Mutating a nanobody against immunity protein Imm1

The target is the immunity protein Imm1 from Actinoplanes.

Target sequence: MRGDSHYSRDHQLGAAMGAWAASRDSPIQTELDGPLDGDELQHIWMLTISGDHLEAVVTLFRGARAEVTVVWFSAKEDGVYTGRGTGLTPGRLTEMLEGIAVMERGGAAPAWLRPVAES

Starting nanobody sequence: QLQLVESGGGLVQAGGSMRLSCAASGTRIIYVAGWHRQAPGKQRELVARISHKHTPMDDSVKGRFTISRDNTKNTVYLQMNSLKVEDTAVYYCAAIPFSPSPDRPHNEYWGQGTQVTVSS

Predicted structure:
């Protein structure tokens, strides 16, 4: 374990993401990949989320940043949505992940997820 | 970076079959892919999408078209059977890569399209 604050924060975010993923019930299934050791990739964790109404990828990058892609199969809102987070805390990351779970349950997309333009 | 190359289009008689291919090149792996089509004078429409666990399709092609993928070749296929004149369109492949860059939002990447013409 390295002692700088970016390393510690990124590990805390990975742990929060892992805890959220482990607590999912059907129909949501998850697959977590990481921690990745390649600096060239810049991402350190990748979470895939699969449900009856969506599939998503949450990519955690070094420096408390994340990008999210959701493919949403809602009859009303079908399409691809993207969003990002910066300056993340474990609490904010967990809140973002819960927003995706709300979409699976038929709720609205959270404000930080926006439809991909021109598709 | 992700580049998509469609192939397999051409002229076919109504009732016939055709298989379109979409090969992805570059270092990024496809997370989700789809086929769209644009008929003359119409807006581009989604035909079918394939993700890890789902293959949603437009109702007008269900039972006639099948989408599939070969992850070892990073390639997506559209098998089109029982073709009708109204299937005539330019077919576009679109894909979302699995490993996005931190400096760009996740976007769909698009091929240049392949013409499918169904004659009576």
């Amino acid at each position: 374990m390295r002692g700088d604050s970016h390393y510690s924060r990124d590990h805390q975010l990975g742990a929060a993401m892992g805890a959220w993923a482990a607590s999912r019930d059907s129909p949501i299934q998850t697959e977590l990949d990481g921690p990745l050791d390649g600096d060239e990739l810049q991402h350190i964790w990748m979470l895939t989320i699969s449900g009856d109404h969506l599939e998503a990828v949450v990519t955690l990058f070094r420096g408390a940043r994340a990008e999210v892609t959701v493919v949403w199969f809602s009859a009303k809102e079908d399409g691809v949505y993207t969003g990002r987070g910066t300056g993340l805390t474990p609490g904010r990351l967990t809140e973002m992940l819960e927003g995706i779970a709300v979409m699976e349950r038929g709720g609205a997309a959270p404000a930080w997820l926006r439809p991909v333009a021109e598709s | 970076q992700l580049q998509l190359v469609e192939s397999g289009g051409g002229l076919v008689q109504a009732g016939g079959s055709m298989r379109l291919s979409c090969a992805a090149s570059g270092t990024r792996i496809i997370y989700v892919a789809g086929w769209h089509r644009q008929a003359p004078g119409k807006q581009r429409e989604l035909v079918a999408r394939i993700s890890h666990k789902h293959t949603p399709m437009d109702d007008s092609v269900k039972g006639r078209f099948t989408i599939s993928r070969d992850n070892t070749k990073n390639t997506v296929y559209l098998q089109m059977n029982s073709l009708k004149v109204e299937d005539t369109a330019v077919y576009y492949c679109a894909a979302i890569p699995f490993s996005p860059s931190p400096d760009r939002p996740h976007n769909e990447y698009w091929g240049q399209g392949t013409q499918v013409t169904v004659s009576s």

All structures and outcomes here are computed by a structural model, so they are plausible predictions that no measurement has confirmed.

What happens when the nanobody receives H54→E/D103→H? The predicted effect is strongly negative, and the model finds no reliable binding position. In CDR2, H54 hydrogen-bonds to the target's E55 and G51 backbone and rests against its F73, while the binder's D103 has no stable contact. A glutamate beside E55 would probably be repelled. The starting sequence remains the working design.

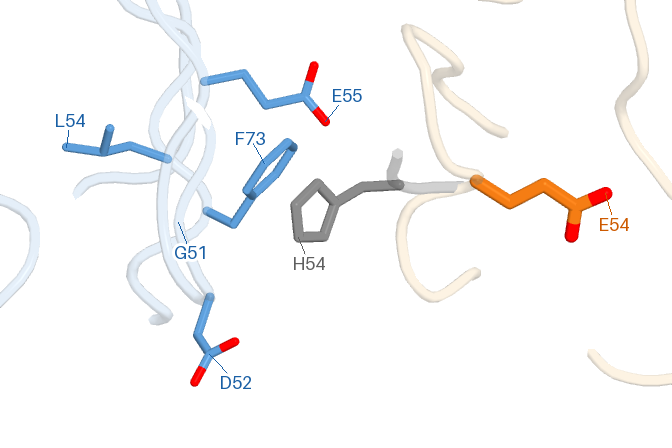
H54→E overlaid on the earlier pose, with the old side chain gray, the new one orange, and target residues including G51, E55 and F73 blue. These views use one predicted model apiece and draw its polar contacts as dashes; the discussion ignores those that don't recur across predictions.

How does Y31→F/S99→D fare? The prediction is essentially unchanged, so neither mutation is kept. Without its hydroxyl, the CDR1 ring at 31 gives up a hydrogen bond to the target's A56 backbone but lies against E55, A56 and V57, which may compensate. Position 99 in CDR3 only grazes the target with either side chain.

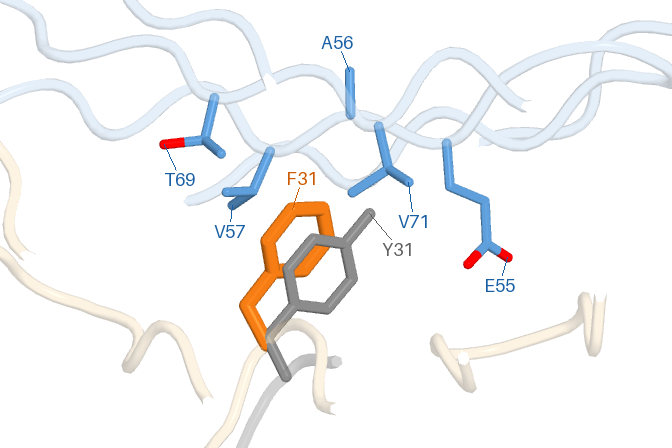
Y31→F with target residues E55, A56, V57, T69 and V71.

What does S51→R/H106→L do? It is heavily disfavored by the calculation, which cannot place the variant with confidence, and is dropped. The binder's S51 hydrogen-bonds to target E55, and its H106, in CDR3, to target T69 and the V68 backbone. Arginine may be too bulky at 51, and leucine's side chain cannot hydrogen-bond, but their effects cannot be separated.

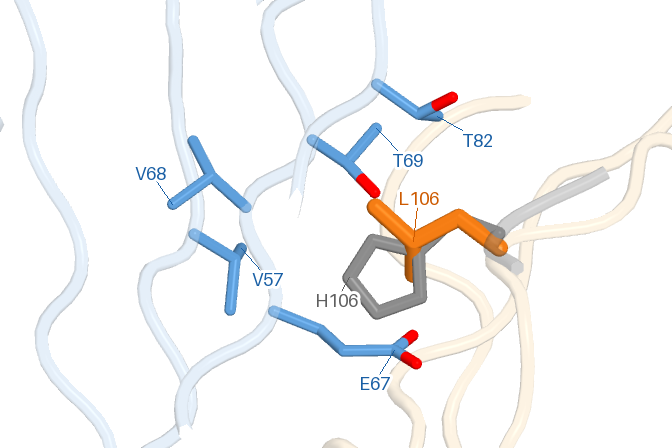
H106→L overlaid on the earlier pose, with target residues E67, V68, T69 and T82.

Does K53→H/R104→N/P105→R change the prediction? Hardly, and the working design stays. Histidine at 53 loses lysine's hydrogen bond to target Q29 but preserves the contact with S50 and the backbone bond to E55. Binder positions 104 and 105 skim the surface before and after, and nearby P102 leaves target F61.

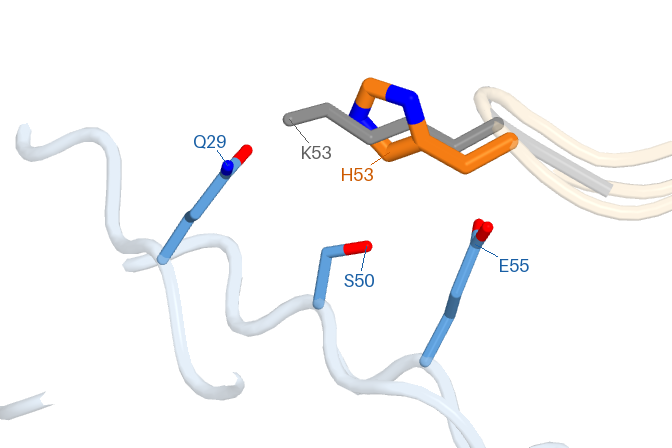
K53→H with target residues Q29, S50 and E55.

What comes of I96→V/P102→A in CDR3? The predicted effect is neutral, and the pair is set aside. Valine still meets target V80 and trades T69 for V116, while alanine keeps target F61 and adds E67. Both sites appear to tolerate a smaller side chain here.

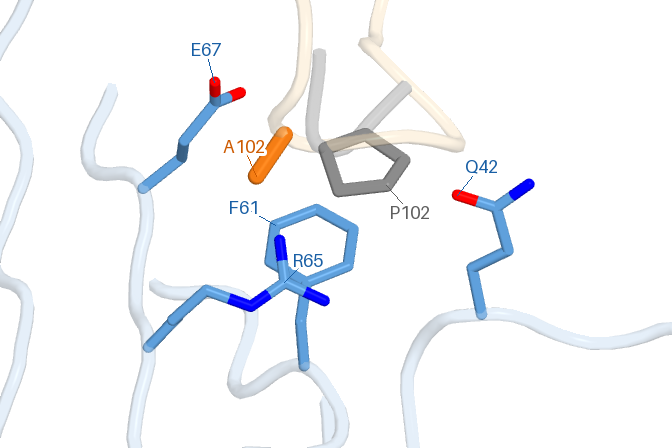
P102→A with target residues Q42, F61, R65 and E67.

How does the model respond to S51→G/H52→D/H106→T? The modelled interface improves, and this becomes the working design. Glycine gives up serine's hydrogen bond to target E55, while position 52 keeps its backbone bond to that residue. Threonine at 106 replaces the bonds to target V68 and T69 with one to E67, and stays against T82.

The backbone at binder P102 and R104 also gains hydrogen bonds to target R84, and binder Y109 reaches target S119. A smaller residue at 106 may let CDR3 settle differently, though no single mutation can take the credit.

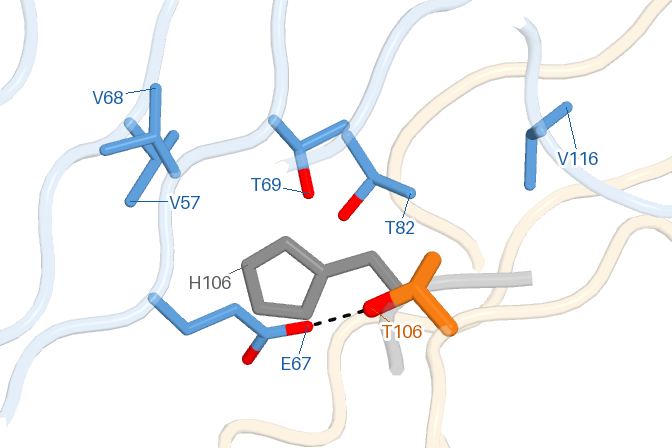
H106→T with target residues E67, V68, T69 and T82.

What is the effect of H54→K/T106→V? By the model, binding is about as likely as before, so neither is adopted. Lysine loses histidine's side-chain hydrogen bond to target E55, but retains the bonds involving backbone at G51 and E55 and the contact with F73. Valine, shaped like threonine, exchanges the hydrogen bond to target E67 for packing against E67 and V116, apparently an even trade.

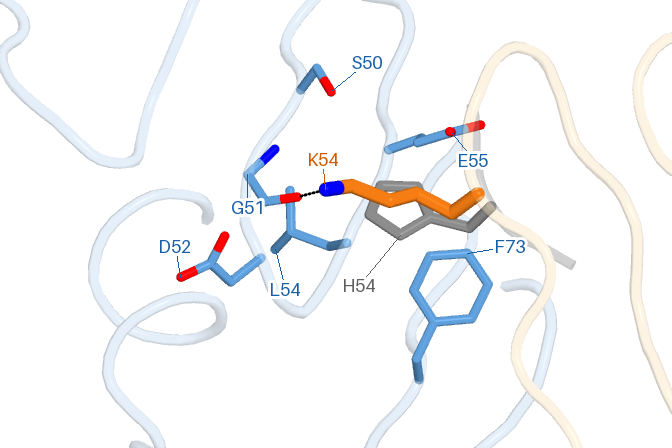
H54→K with target residues G51, D52, E55 and F73.

Where does S101→V/E108→M lead? The calculation shows no clear preference, and the working design stands. Position 101 loses backbone bonds to target E67 and R84. Methionine at 108 lies against target E118, in place of backbone pairing with A117 and S119, and the salt bridge to E118 passes from the binder's R44 to its R49. Gains and losses seem to cancel.

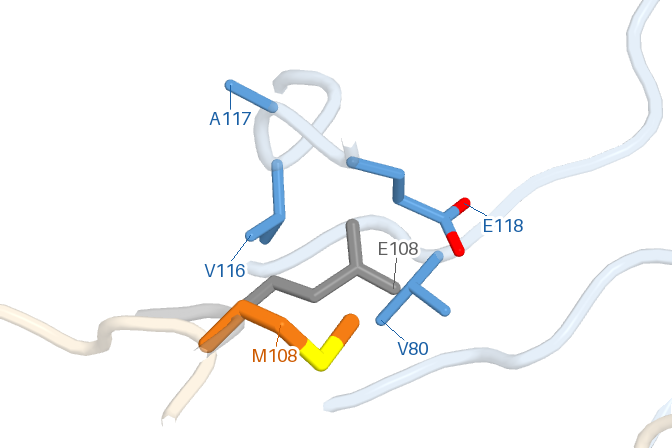
E108→M with target residues V80, V116, A117 and E118.

What about Y31→V/R49→V? The modelled interface deteriorates, and the pair is discarded. Tyrosine at 31 spans target V57, T69 and V71 in the working design, whereas valine meets M46 and V57. Valine at 49 touches target V71 and F73 but cannot form arginine's salt bridge to D78. The nanobody shifts and its K53 loses the backbone bond to target E55, suggesting that one or both large side chains help set the pose.

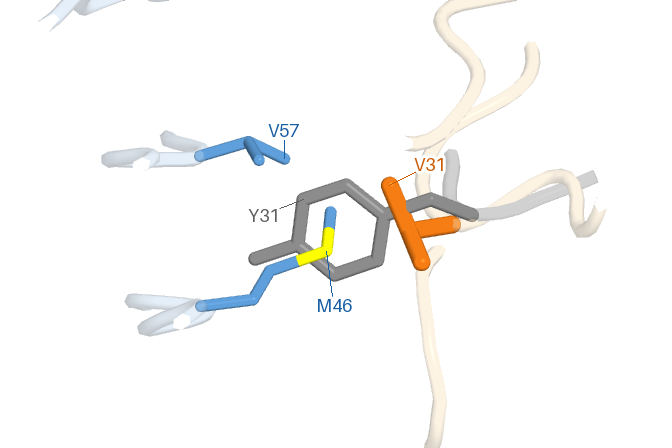
Y31→V with target residues M46 and V57, the old binder overlaid on the new pose.

How does Y31→F/P56→E turn out? The predicted effect is positive, and both mutations join the working design. Phenylalanine leaves target V71 and lies across E55, A56, V57 and T69, a strand surface that plausibly suits a flat, nonpolar ring. Glutamate at 56 rests on target F73, as proline does. The binder's S99 and T106 backbone gain hydrogen bonds to target E67. Since Y31→F also appears in an earlier neutral step, the gain may depend on P56→E or on the changed background.

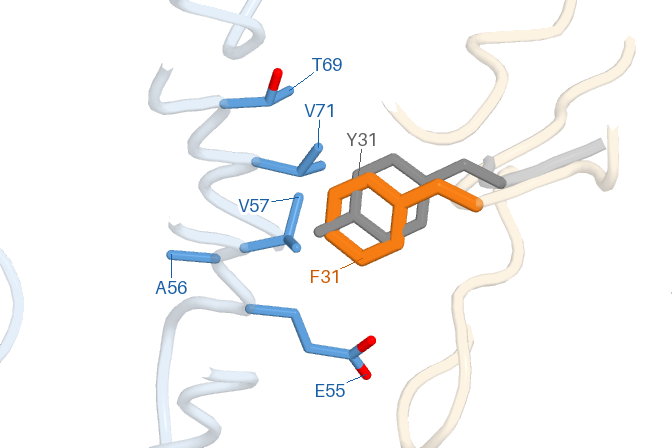
Y31→F among target residues E55, A56, V57, T69 and V71.

What follows from H54→R/I96→V/N107→Q? The modelled interface holds level, and nothing is carried forward. Arginine loses histidine's side-chain hydrogen bond to target E55 but forms a salt bridge with the target's D52, a possible compensation. Binder positions 96 and 107 keep their respective target partners, V80 and S119.

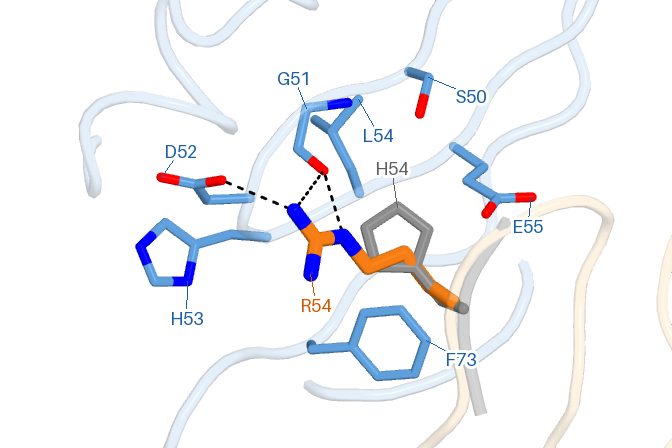
H54→R with target residues G51, D52, E55 and F73.

How is F31→N/H54→V judged? The variant is much less likely to bind, by the model, and is rejected. Asparagine offers a hydrogen bond to target T69 in place of the ring's broad packing. Valine still touches target E55 and F73, but its side chain cannot bond to G51 or E55. The binder's R49 also loses its salt bridge to target D78. Either mutation could account for the decline.

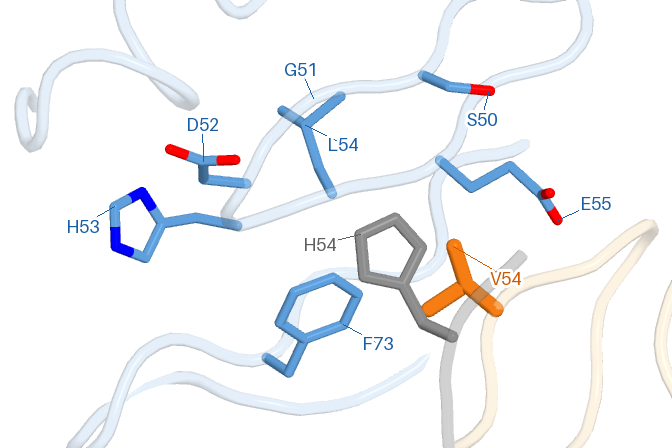
H54→V with target residues G51, D52, E55 and F73.

What does P105→V/E108→I bring? It is favored by the calculation and becomes the working design. Glutamate at 108 pairs through its backbone with target A117 and S119, but puts a negative charge near the target's D78. Isoleucine removes that charge and nestles against target V80, V116 and E118.

The binder's framework L46 gains a backbone hydrogen bond to target E77, its V32 reaches target F73, and its R49 switches salt bridge from target D78 to E118. Position 105 stays peripheral, so 108 is the likelier cause, although it is not tested alone.

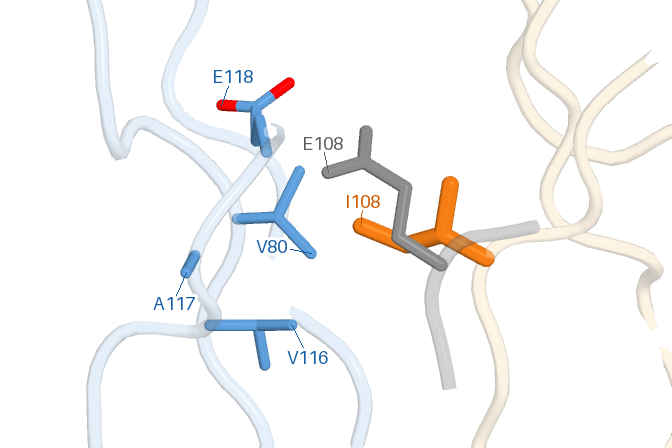
E108→I with target residues V80, V116, A117 and E118.

What happens with the neighboring mutations K53→R/H54→R? The modelled interface deteriorates sharply, so the working design is retained. Position 53 keeps its backbone bond to target E55 but leaves S50. Position 54 loses its hold on target G51, E55 and F73, keeping only a bond to the target's D52 backbone. Adjacent arginines may be hard to fit into this part of CDR2.

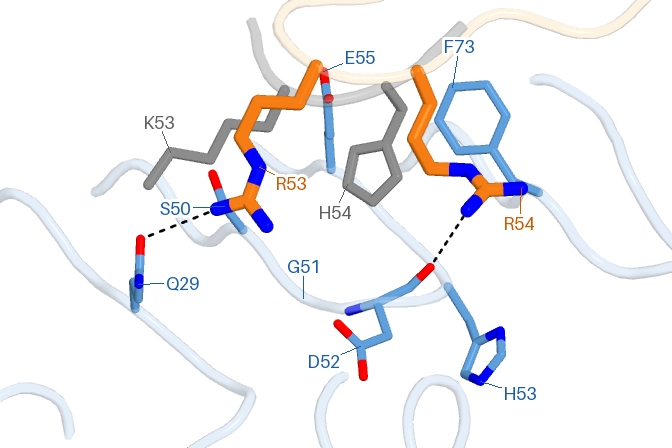
K53→R/H54→R with target residues Q29, S50, G51, D52, E55 and F73.

How does H54→R/F98→I/S101→N compare? Its predicted effect is negative, and it is not kept. Arginine stays against target E55 and F73 but lacks histidine's side-chain bonds to G51 and E55. Isoleucine at 98 keeps target M46 and adds V57, while asparagine at 101 makes only glancing contact. The links from binder L46 and R49 to target E77 and E118 disappear, which may contribute.

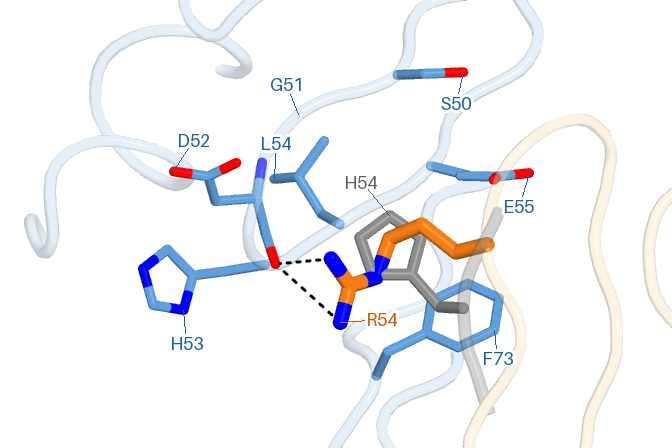
H54→R beside target residues S50, G51, D52, E55 and F73.

What does the model make of H54→R/I96→V? The pair is strongly disfavored by the calculation and is left behind. Valine keeps target V80, and arginine preserves most of histidine's contacts, though not the side-chain bond to target E55. The binder's L46 and R49 again let go of target E77 and E118, and its D52 comes near the like-charged target E31.

The same mutations are neutral alongside N107→Q in an earlier design, where arginine forms a salt bridge to the target's D52. That bridge is absent here, but the contacts do not fully explain so large a difference.

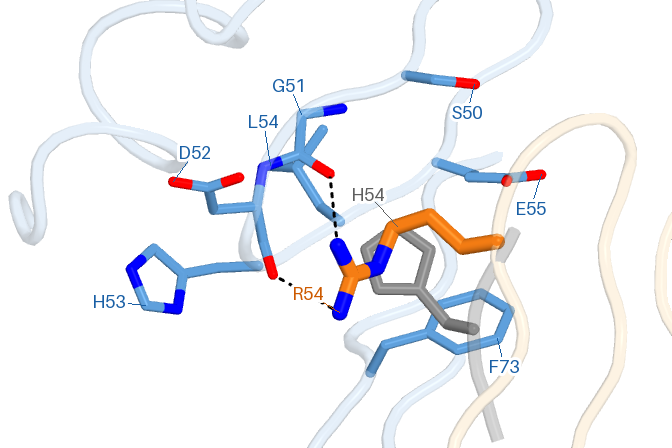
H54→R among target residues G51, D52, H53, E55 and F73.

What results from K53→R/F98→I? By the model, this variant is less likely to bind, and the working design stays. Arginine adds a hydrogen bond to target Q29, and isoleucine touches target V57 as well as M46, while binder L46 loses its bond to target E77. The contacts at the mutated sites do not explain the decline, a reminder that added contacts need not improve a design.

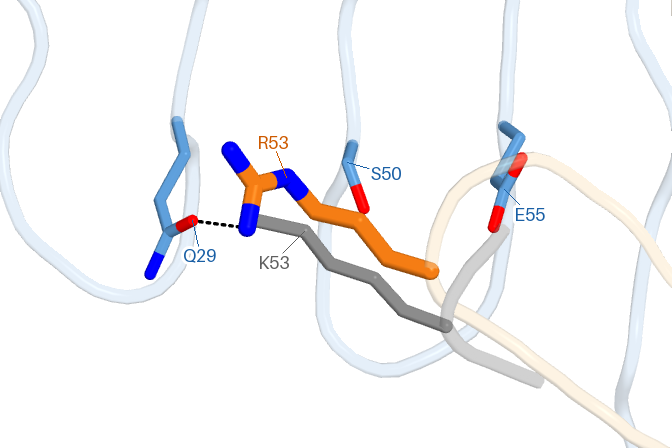
K53→R with target residues Q29, S50 and E55.

How does K53→R/I96→V/F98→I fare? The predicted effect is negative, and the mutations are not adopted. Arginine again bonds to target Q29, valine keeps V80, and isoleucine meets M46 and V57. The losses lie elsewhere: the binder's R49 and W110 part from target E118, and its H54 from the target's D52 backbone. The cost may therefore be indirect.

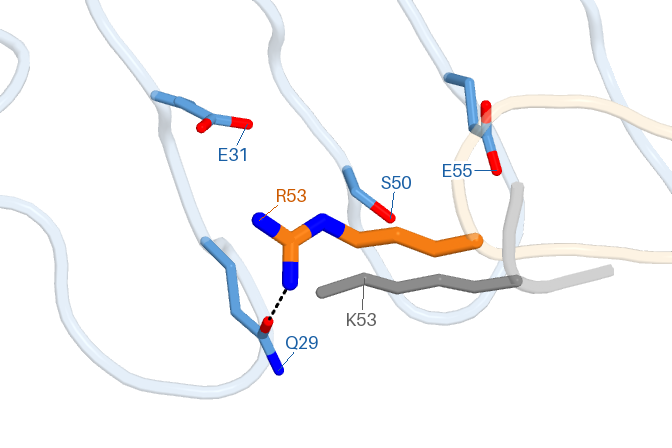
K53→R with target residues Q29, E31, S50 and E55.

The best design overall carries Y31→F/S51→G/H52→D/P56→E/P105→V/H106→T/E108→I. Its interface is predicted with confidence, and by the model it is far more likely to bind than the starting nanobody.

Final sequence: QLQLVESGGGLVQAGGSMRLSCAASGTRIIFVAGWHRQAPGKQRELVARIGDKHTEMDDSVKGRFTISRDNTKNTVYLQMNSLKVEDTAVYYCAAIPFSPSPDRVTNIYWGQGTQVTVSS

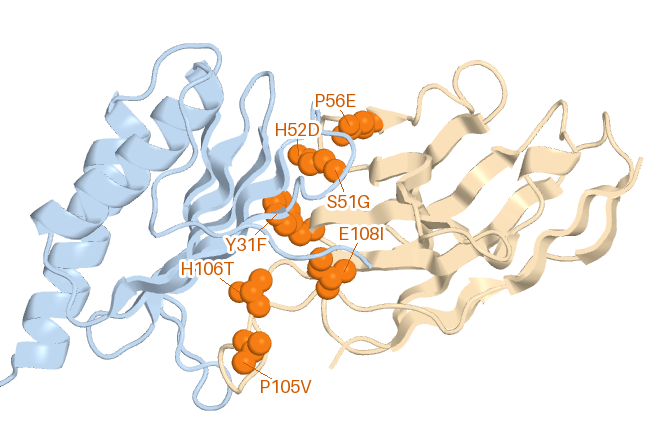
The whole final complex, with the target pale blue, the binder pale orange, and side chains that differ from the start as orange spheres.

For this target, the predictions favor a CDR2 whose backbone at 52 to 54 hydrogen-bonds to target E55. Histidine is the most dependable choice at 54, where it also bonds to the target's G51–D52 loop and rests on F73. They favor nonpolar cover for the target's strands: an aromatic ring at binder position 31 over V57 and T69, valine at 32 on V71 and F73, isoleucine at 96 on V80, and phenylalanine at 98 on M46. A compact threonine or valine suits 106, beside target E67 and T82. Isoleucine suits 108, against target V80 and V116, and arginine at 49 supplies a salt bridge to target D78 or E118.

The predictions disfavor variants with glutamate or valine at binder position 54, arginine at 51, or a small residue at 31, and suggest keeping negative charge at 108 away from target D78. Lysine and arginine at 54 are tolerated in earlier designs, but every variant of the best design with arginine at 53 or 54, or isoleucine at 98, is predicted to be poorer. Because the mutations always come in groups, these preferences are inferences that may change with the surrounding sequence.